Client: The alanine at the very end of this target chain, from a DUF1883 domain-containing protein, nestles among an antibody's heavy-chain loops.

The target is: MARVKASLKLFGGDTVVVRCSERCHIHLMSENKRLKETQTDILSVQDRDNAWLTVPYTGVWNVLIDSHSQSLEHSISYIAA

The starting antibody Fv is: VH: QVQLQESGPGLVKPSETLSLTCTVSGFSVSSYAVHWVRQAPGKGLEWLGVIKILGLTYYNTPFTSRLTISVDTSKNQFSLKLSSVTAADTAVYYCARNDDGVFDHWGQGTLVTVSS VL: EIVLTQSPDFQSVTPKEKVTITCRASQSVDSYLHWYQQKPDQSPKLLIKHASTLQSGIPSRFSGSGSGTDFTLTINSLEAEDAATYYCQQYDKVPRTFGQGTKLEIK

Here is the predicted structure of the unmutated complex.
Amino acid sequence: MARVKASLKLFGGDTVVVRCSERCHIHLMSENKRLKETQTDILSVQDRDNAWLTVPYTGVWNVLIDSHSQSLEHSISYIAA
Amino acid sequence: QVQLQESGPGLVKPSETLSLTCTVSGFSVSSYAVHWVRQAPGKGLEWLGVIKILGLTYYNTPFTSRLTISVDTSKNQFSLKLSSVTAADTAVYYCARNDDGVFDHWGQGTLVTVSS
Amino acid sequence: EIVLTQSPDFQSVTPKEKVTITCRASQSVDSYLHWYQQKPDQSPKLLIKHASTLQSGIPSRFSGSGSGTDFTLTINSLEAEDAATYYCQQYDKVPRTFGQGTKLEIK
Repeated sequence: MARVKASLKLFGGDTVVVRCSERCHIHLMSENKRLKETQTDILSVQDRDNAWLTVPYTGVWNVLIDSHSQSLEHSISYIAA
Repeated sequence: QVQLQESGPGLVKPSETLSLTCTVSGFSVSSYAVHWVRQAPGKGLEWLGVIKILGLTYYNTPFTSRLTISVDTSKNQFSLKLSSVTAADTAVYYCARNDDGVFDHWGQGTLVTVSS
Repeated sequence: EIVLTQSPDFQSVTPKEKVTITCRASQSVDSYLHWYQQKPDQSPKLLIKHASTLQSGIPSRFSGSGSGTDFTLTINSLEAEDAATYYCQQYDKVPRTFGQGTKLEIK
């Protein structure tokens, strides 16, 4: 079950760095619905222990990690543009 | 106090490579992105690109094949190289620090003239 | 790429009068827009950040407003030292882009 692990205020061009202790699914979801209220932009990396995801625009972005392991360790940081 | 200062040759011949440095003090090069902006004489500001921490770069589309931005952490210096220059590359070149989405500190700029 | 179009390109203004400069974006940038002042032979100086927030040390006669695609910089009572070129800059998307500039002269 994917759970939100962080909510980050990011500027367009910022890169989110996620590392996991084992392979997981990593998603970065925008709360900003620029085109339509029902749409949320998502950046994803599947079945990886790391992700480097550059956001296309400024706003609040939620980091979700989906793992089968209850003992998953992770780190989340970002690199400002 | 935060300071940035550009330096390099004032004159570059057409088809050669323009090479500049931006020497910084008052902040860690490992903690802030630095952007490069230029201004042709009598013209407006043009964004060239950014180097983020860990050396990640993004270049404005017209420059993707000619522009290289790098950092030397041991010297507190950023560098810009622009290859195959023409007269259209004549400009004042600025480096600027990004903090919280703003260019809060700019260098004084250095004029580069491309002329035979 | 976001195109920012400023109006007017050039304006000659009497001291103590109100000046309004506009910036129109080709698509919405929400409130992610800055205003810079550039005097001759100087680097740009930040005036207004995030559409409406006055930068520390900037006189209160400067203000900014707008969101989405339409933004305004206002100088409420022009001073002689305000003669400069003014640029809007969006930071919503990469590449970062600037307006073409508005040059103000004192007359």

How do they meet?

Consultant: That alanine, target A81, touches heavy A33, K52 and N98, and its backbone hydrogen-bonds to heavy H35. Light CDR3 covers target F11, G12, G13, Y57 and T58. Numbering is sequential along each chain. All structures and binding effects here are computed, so treat them as plausible estimates rather than measurements.

Client: What does heavy V50I do?

Consultant: Predicted binding is weaker. Valine only grazes target A81, and the isoleucine design has no reliable pose, so contacts cannot explain the loss. The starting design remains our reference, the best so far.

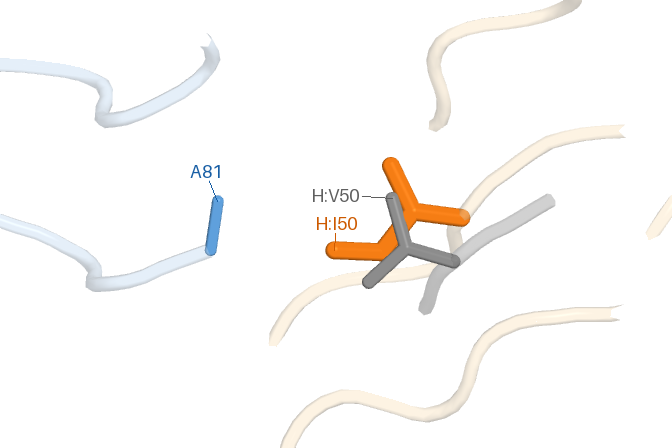
Heavy V50I is shown by target A81, with the old side chain gray, the new one orange and the target blue. These views use one predicted model apiece and draw its polar contacts as dashes; some don't hold up in repeat predictions, and the text doesn't count them.

Client: And light D92S?

Consultant: Predicted affinity is about the same. Serine keeps the backbone-to-backbone hydrogen bond with target T58 but loses the other bonds to it and the salt bridge to target R34. Light V94 also leaves target G13. The salt bridge seems dispensable here, though the reference keeps aspartate.

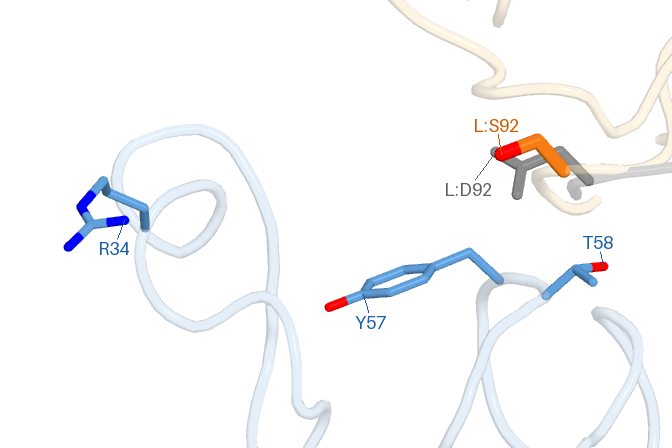
Light D92S appears with target R34, Y57 and T58.

Client: What about heavy A33V and L54F with light R96Y?

Consultant: This design has lower predicted affinity. In the reference, heavy A33 touches target A81, heavy L54 lies against target W52 and I79, and light R96 hydrogen-bonds to the target G12 backbone. The new arrangement is uncertain, and no single edit can be blamed.

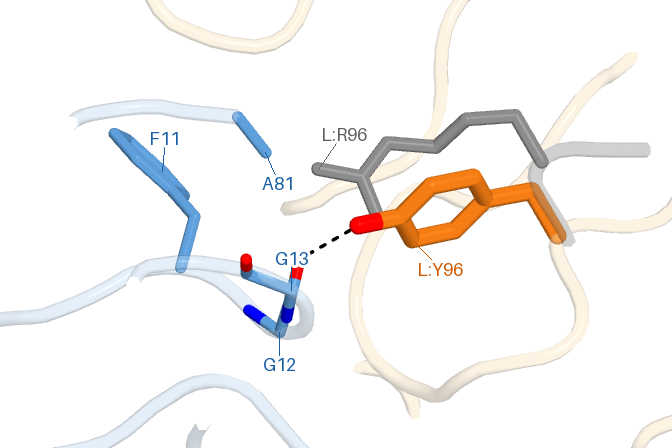
Light R96Y is drawn with target F11, G12, G13 and A81.

Client: Heavy A33Y alone?

Consultant: It weakens predicted binding and leaves no trustworthy pose. This CDR1 alanine sits directly against target A81, so there is probably too little room for an aromatic ring.

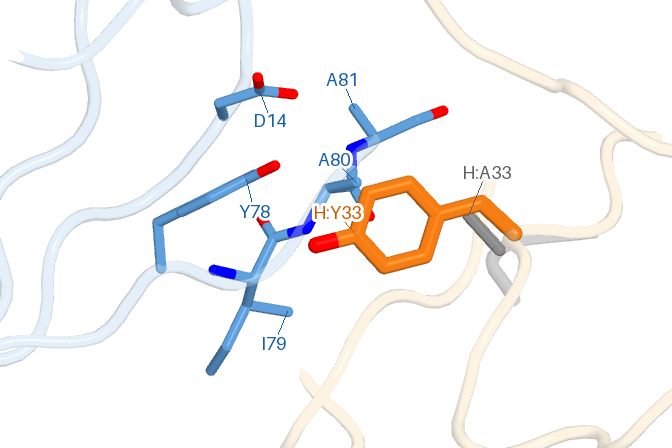
Heavy A33Y is overlaid on the earlier pose, near target I79, A80 and A81.

Client: How does heavy I53T fare?

Consultant: Predicted affinity is higher, and this design becomes the reference. Isoleucine rests against target I79, whereas threonine only brushes I79 and A80. A smaller, more polar residue may suit this CDR2 position, but no new bond explains the gain.

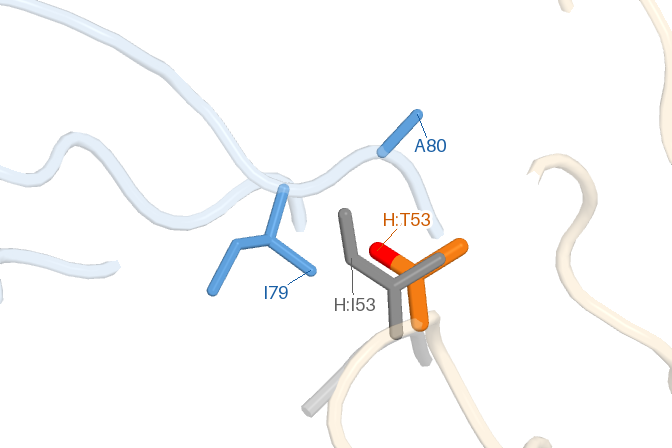
Heavy I53T appears beside target I79 and A80.

Client: And going smaller, with heavy T53G?

Consultant: Predicted binding is essentially unchanged, so threonine stays. Glycine makes no lasting contact, and heavy L54 slips off target I79. Threonine's light touch apparently contributes little.

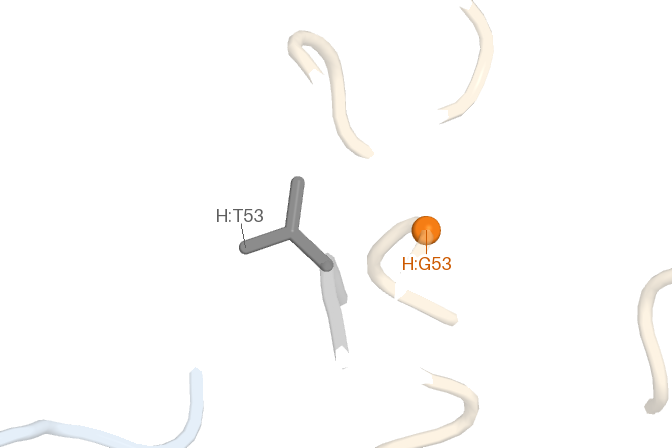
Heavy T53G is shown with the old binder laid onto the new pose.

Client: What happens with light V94L?

Consultant: Predicted binding is far stronger, making this the reference. Both side chains lie against target G13, but backbone hydrogen bonds appear elsewhere: target A80 bonds to heavy T53, and target A81 to light R96. Heavy K52 loses its bond to target T15, and heavy N98 eases off A81. Glycine leaves the target backbone exposed, and the longer leucine may cover it in a way that seats the whole antibody better.

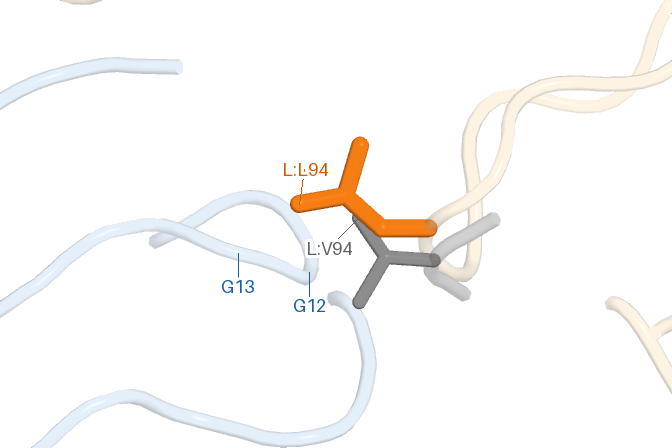
Light V94L is drawn beside target G12 and G13.

Client: Suppose heavy V102I comes with light Q55E and K93R?

Consultant: Predicted affinity rises, and all three edits enter the reference. Neither heavy 102 nor light 55 steadily touches the target, before or after. Light R93, like the lysine, leans on target Y57 near the similarly charged target R34. Light Y91 and R96 lose bonds to target A81, and light Y32 loses contact with target K9. These contacts don't account for the improvement.

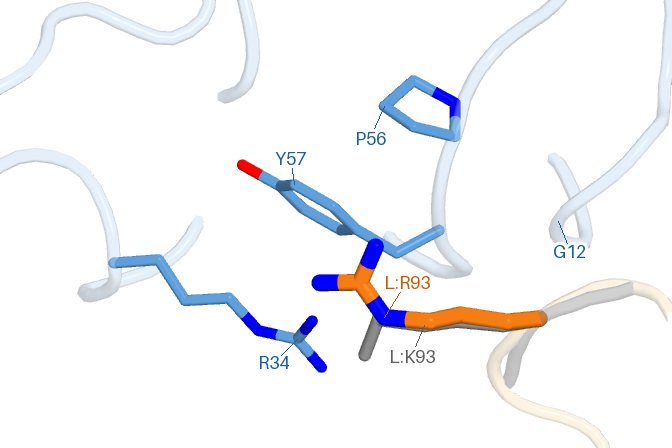
Light K93R appears with target R34, P56 and Y57.

Client: What about light R96G?

Consultant: Predicted affinity is far lower. Arginine's hydrogen bond to the target G12 backbone is beyond glycine's reach, and no dependable pose emerges. That bond may be an anchor, though glycine could also loosen the loop.

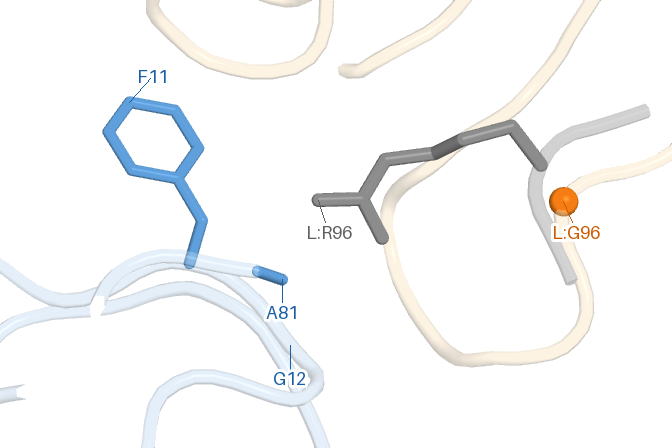
Light R96G is shown with target F11, G12 and A81.

Client: And heavy K52N and D100K with light Y32D?

Consultant: Together they give much weaker predicted binding. Heavy N52 still touches target I79 and A81 but loses A80 and the bond to the target G13 backbone, while heavy T53 loses its A80 bonds. Heavy K100 only skims target F11, where aspartate sat closely. Light D32 adds contact with F11 and a bond to target T58, but these and other gains don't compensate. The lost backbone bonds are a plausible cause, although no edit is isolated.

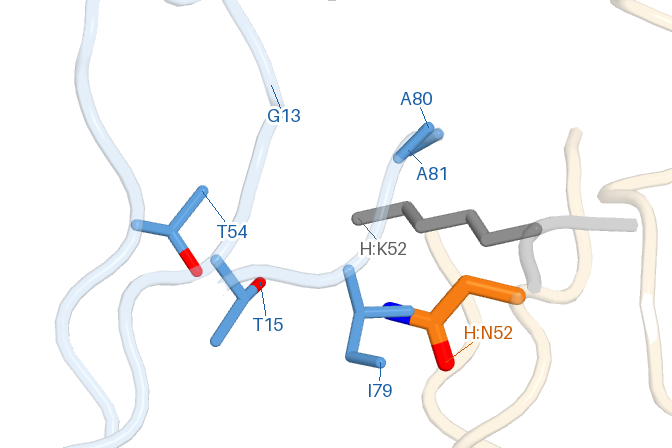
Heavy K52N is drawn among target G13, I79, A80 and A81.

Client: How about heavy N98V and D100F with light R93M?

Consultant: Predicted affinity holds level, and the reference stands. Heavy 98 still grazes target A81, and heavy 100 still meets target F11. Methionine keeps the target Y57 contact without a positive charge near target R34, and light Y32 regains target K9. These positions look tolerant, unless opposing effects cancel.

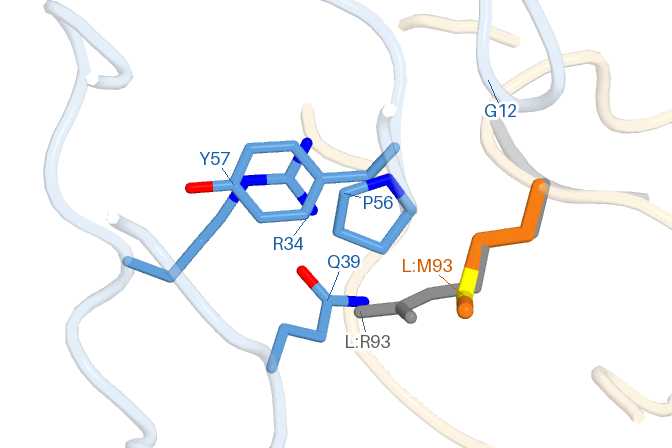
Light R93M appears near target R34, P56 and Y57.

Client: What of heavy T53Q and N98D with light R96K?

Consultant: Binding is predicted to be far weaker. The reference has heavy T53 bonded to target A80, heavy N98 beside target A81 and light R96 bonded to target G12, but this design cannot be placed with confidence. Lysine keeps arginine's charge without its reach or its flat hydrogen-bonding group, though either heavy edit could also be responsible.

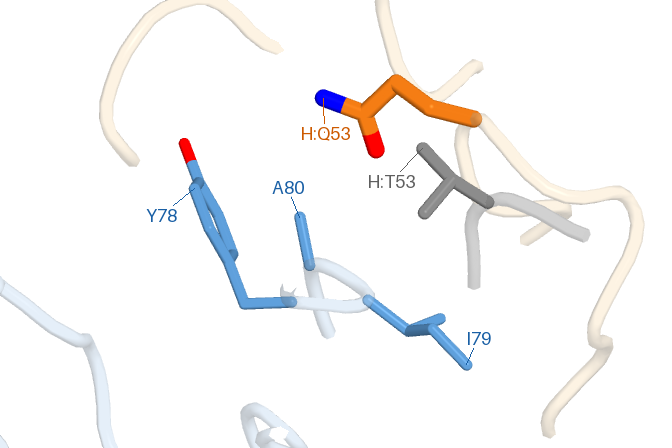
Heavy T53Q is shown by target Y78, I79 and A80.

Client: And light L94T?

Consultant: Predicted affinity drops. Threonine trades leucine's packing against target G13 for a hydrogen bond to the target G12 backbone. Since valine also trails leucine, a longer nonpolar side chain seems to fit better than a short, branched one.

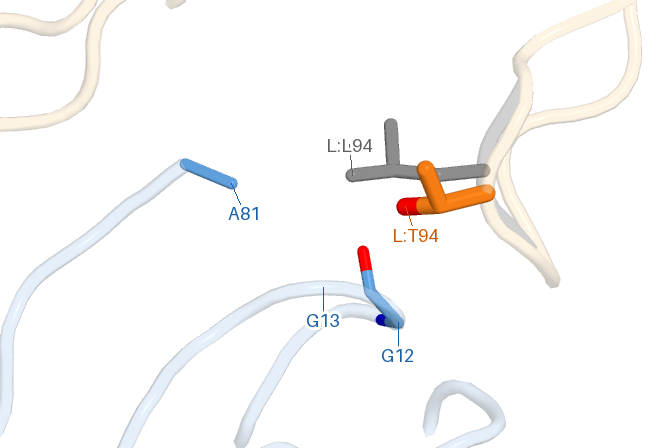
Light L94T is drawn with target G12, G13 and A81.

Client: What comes of heavy K52R with light Y32A and D92N?

Consultant: The result is far lower predicted affinity. Heavy R52 keeps lysine's contacts and adds a bond to target T15, yet heavy T53 loses its bonds to target A80. Light A32 still touches target T58, while light N92 keeps some bonding to T58 but lacks the salt bridge to target R34. Losing the A80 bonds may matter, but the edits' effects cannot be separated.

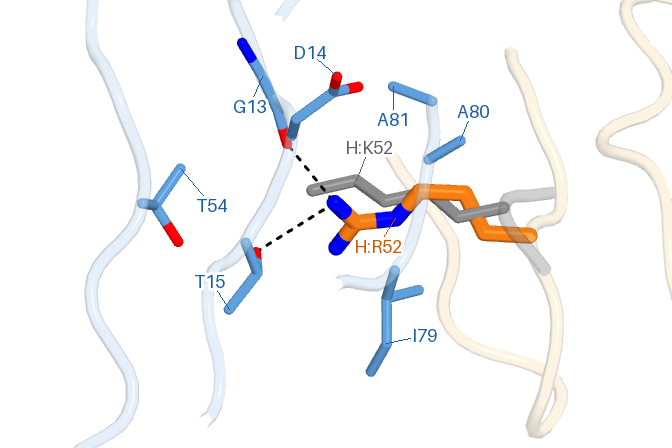
Heavy K52R appears among target G13, T15, I79, A80 and A81.

Client: And light R96T?

Consultant: Predicted binding is much weaker. Threonine has no stable target contact, so the bond to target G12 goes, and light Y91 comes off target F11. New interactions, including a salt bridge from light R93 to target E37, don't make up for it. As with glycine, arginine's reach appears to be what is missing.

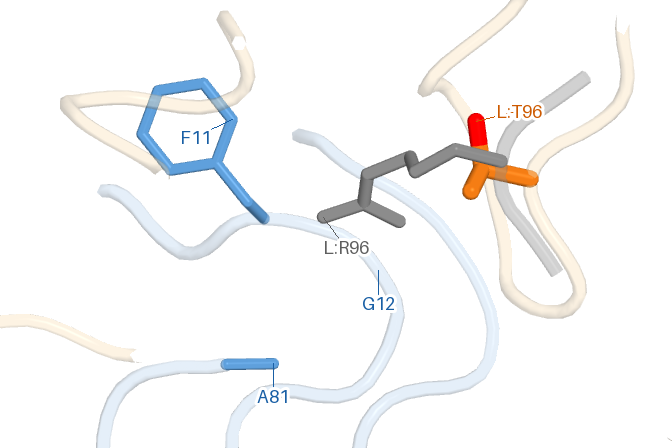
Light R96T is shown near target F11, G12 and A81.

Client: Which design comes out best?

Consultant: The one carrying heavy I53T and V102I with light Q55E, K93R and V94L. Its predicted affinity is far higher than the starting design's, and its interface is confidently modelled.

Its sequence is: VH: QVQLQESGPGLVKPSETLSLTCTVSGFSVSSYAVHWVRQAPGKGLEWLGVIKTLGLTYYNTPFTSRLTISVDTSKNQFSLKLSSVTAADTAVYYCARNDDGIFDHWGQGTLVTVSS VL: EIVLTQSPDFQSVTPKEKVTITCRASQSVDSYLHWYQQKPDQSPKLLIKHASTLESGIPSRFSGSGSGTDFTLTINSLEAEDAATYYCQQYDRLPRTFGQGTKLEIK

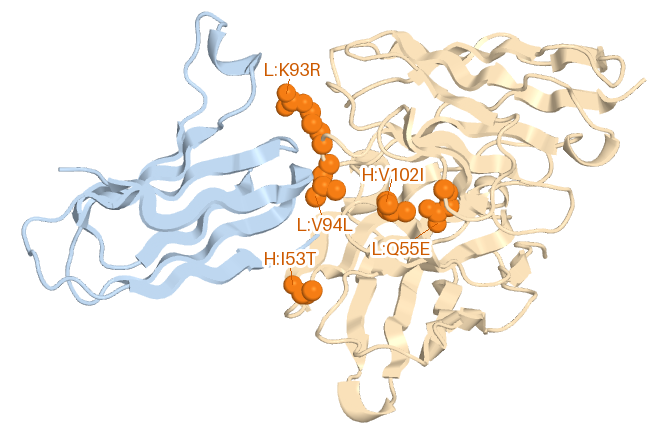
The final complex shows the target in pale blue and the binder in pale orange, with changed side chains as orange spheres.

Client: So what does this target want from a binder?

Consultant: The predictions favor gripping its exposed backbone at G12, G13, A80 and A81. That means arginine at light 96 and leucine at light 94, with heavy H35, K52 and a small residue such as threonine at heavy 53 around the chain's end, although the case for lysine rests on combined edits. Light Y91 and D92 hold target T58, while heavy 98, heavy 100 and light 93 seem more forgiving. The predictions argue against added bulk at heavy 33 or 50, shorter side chains at light 94 or 96, and assuming that an extra hydrogen bond repays lost packing.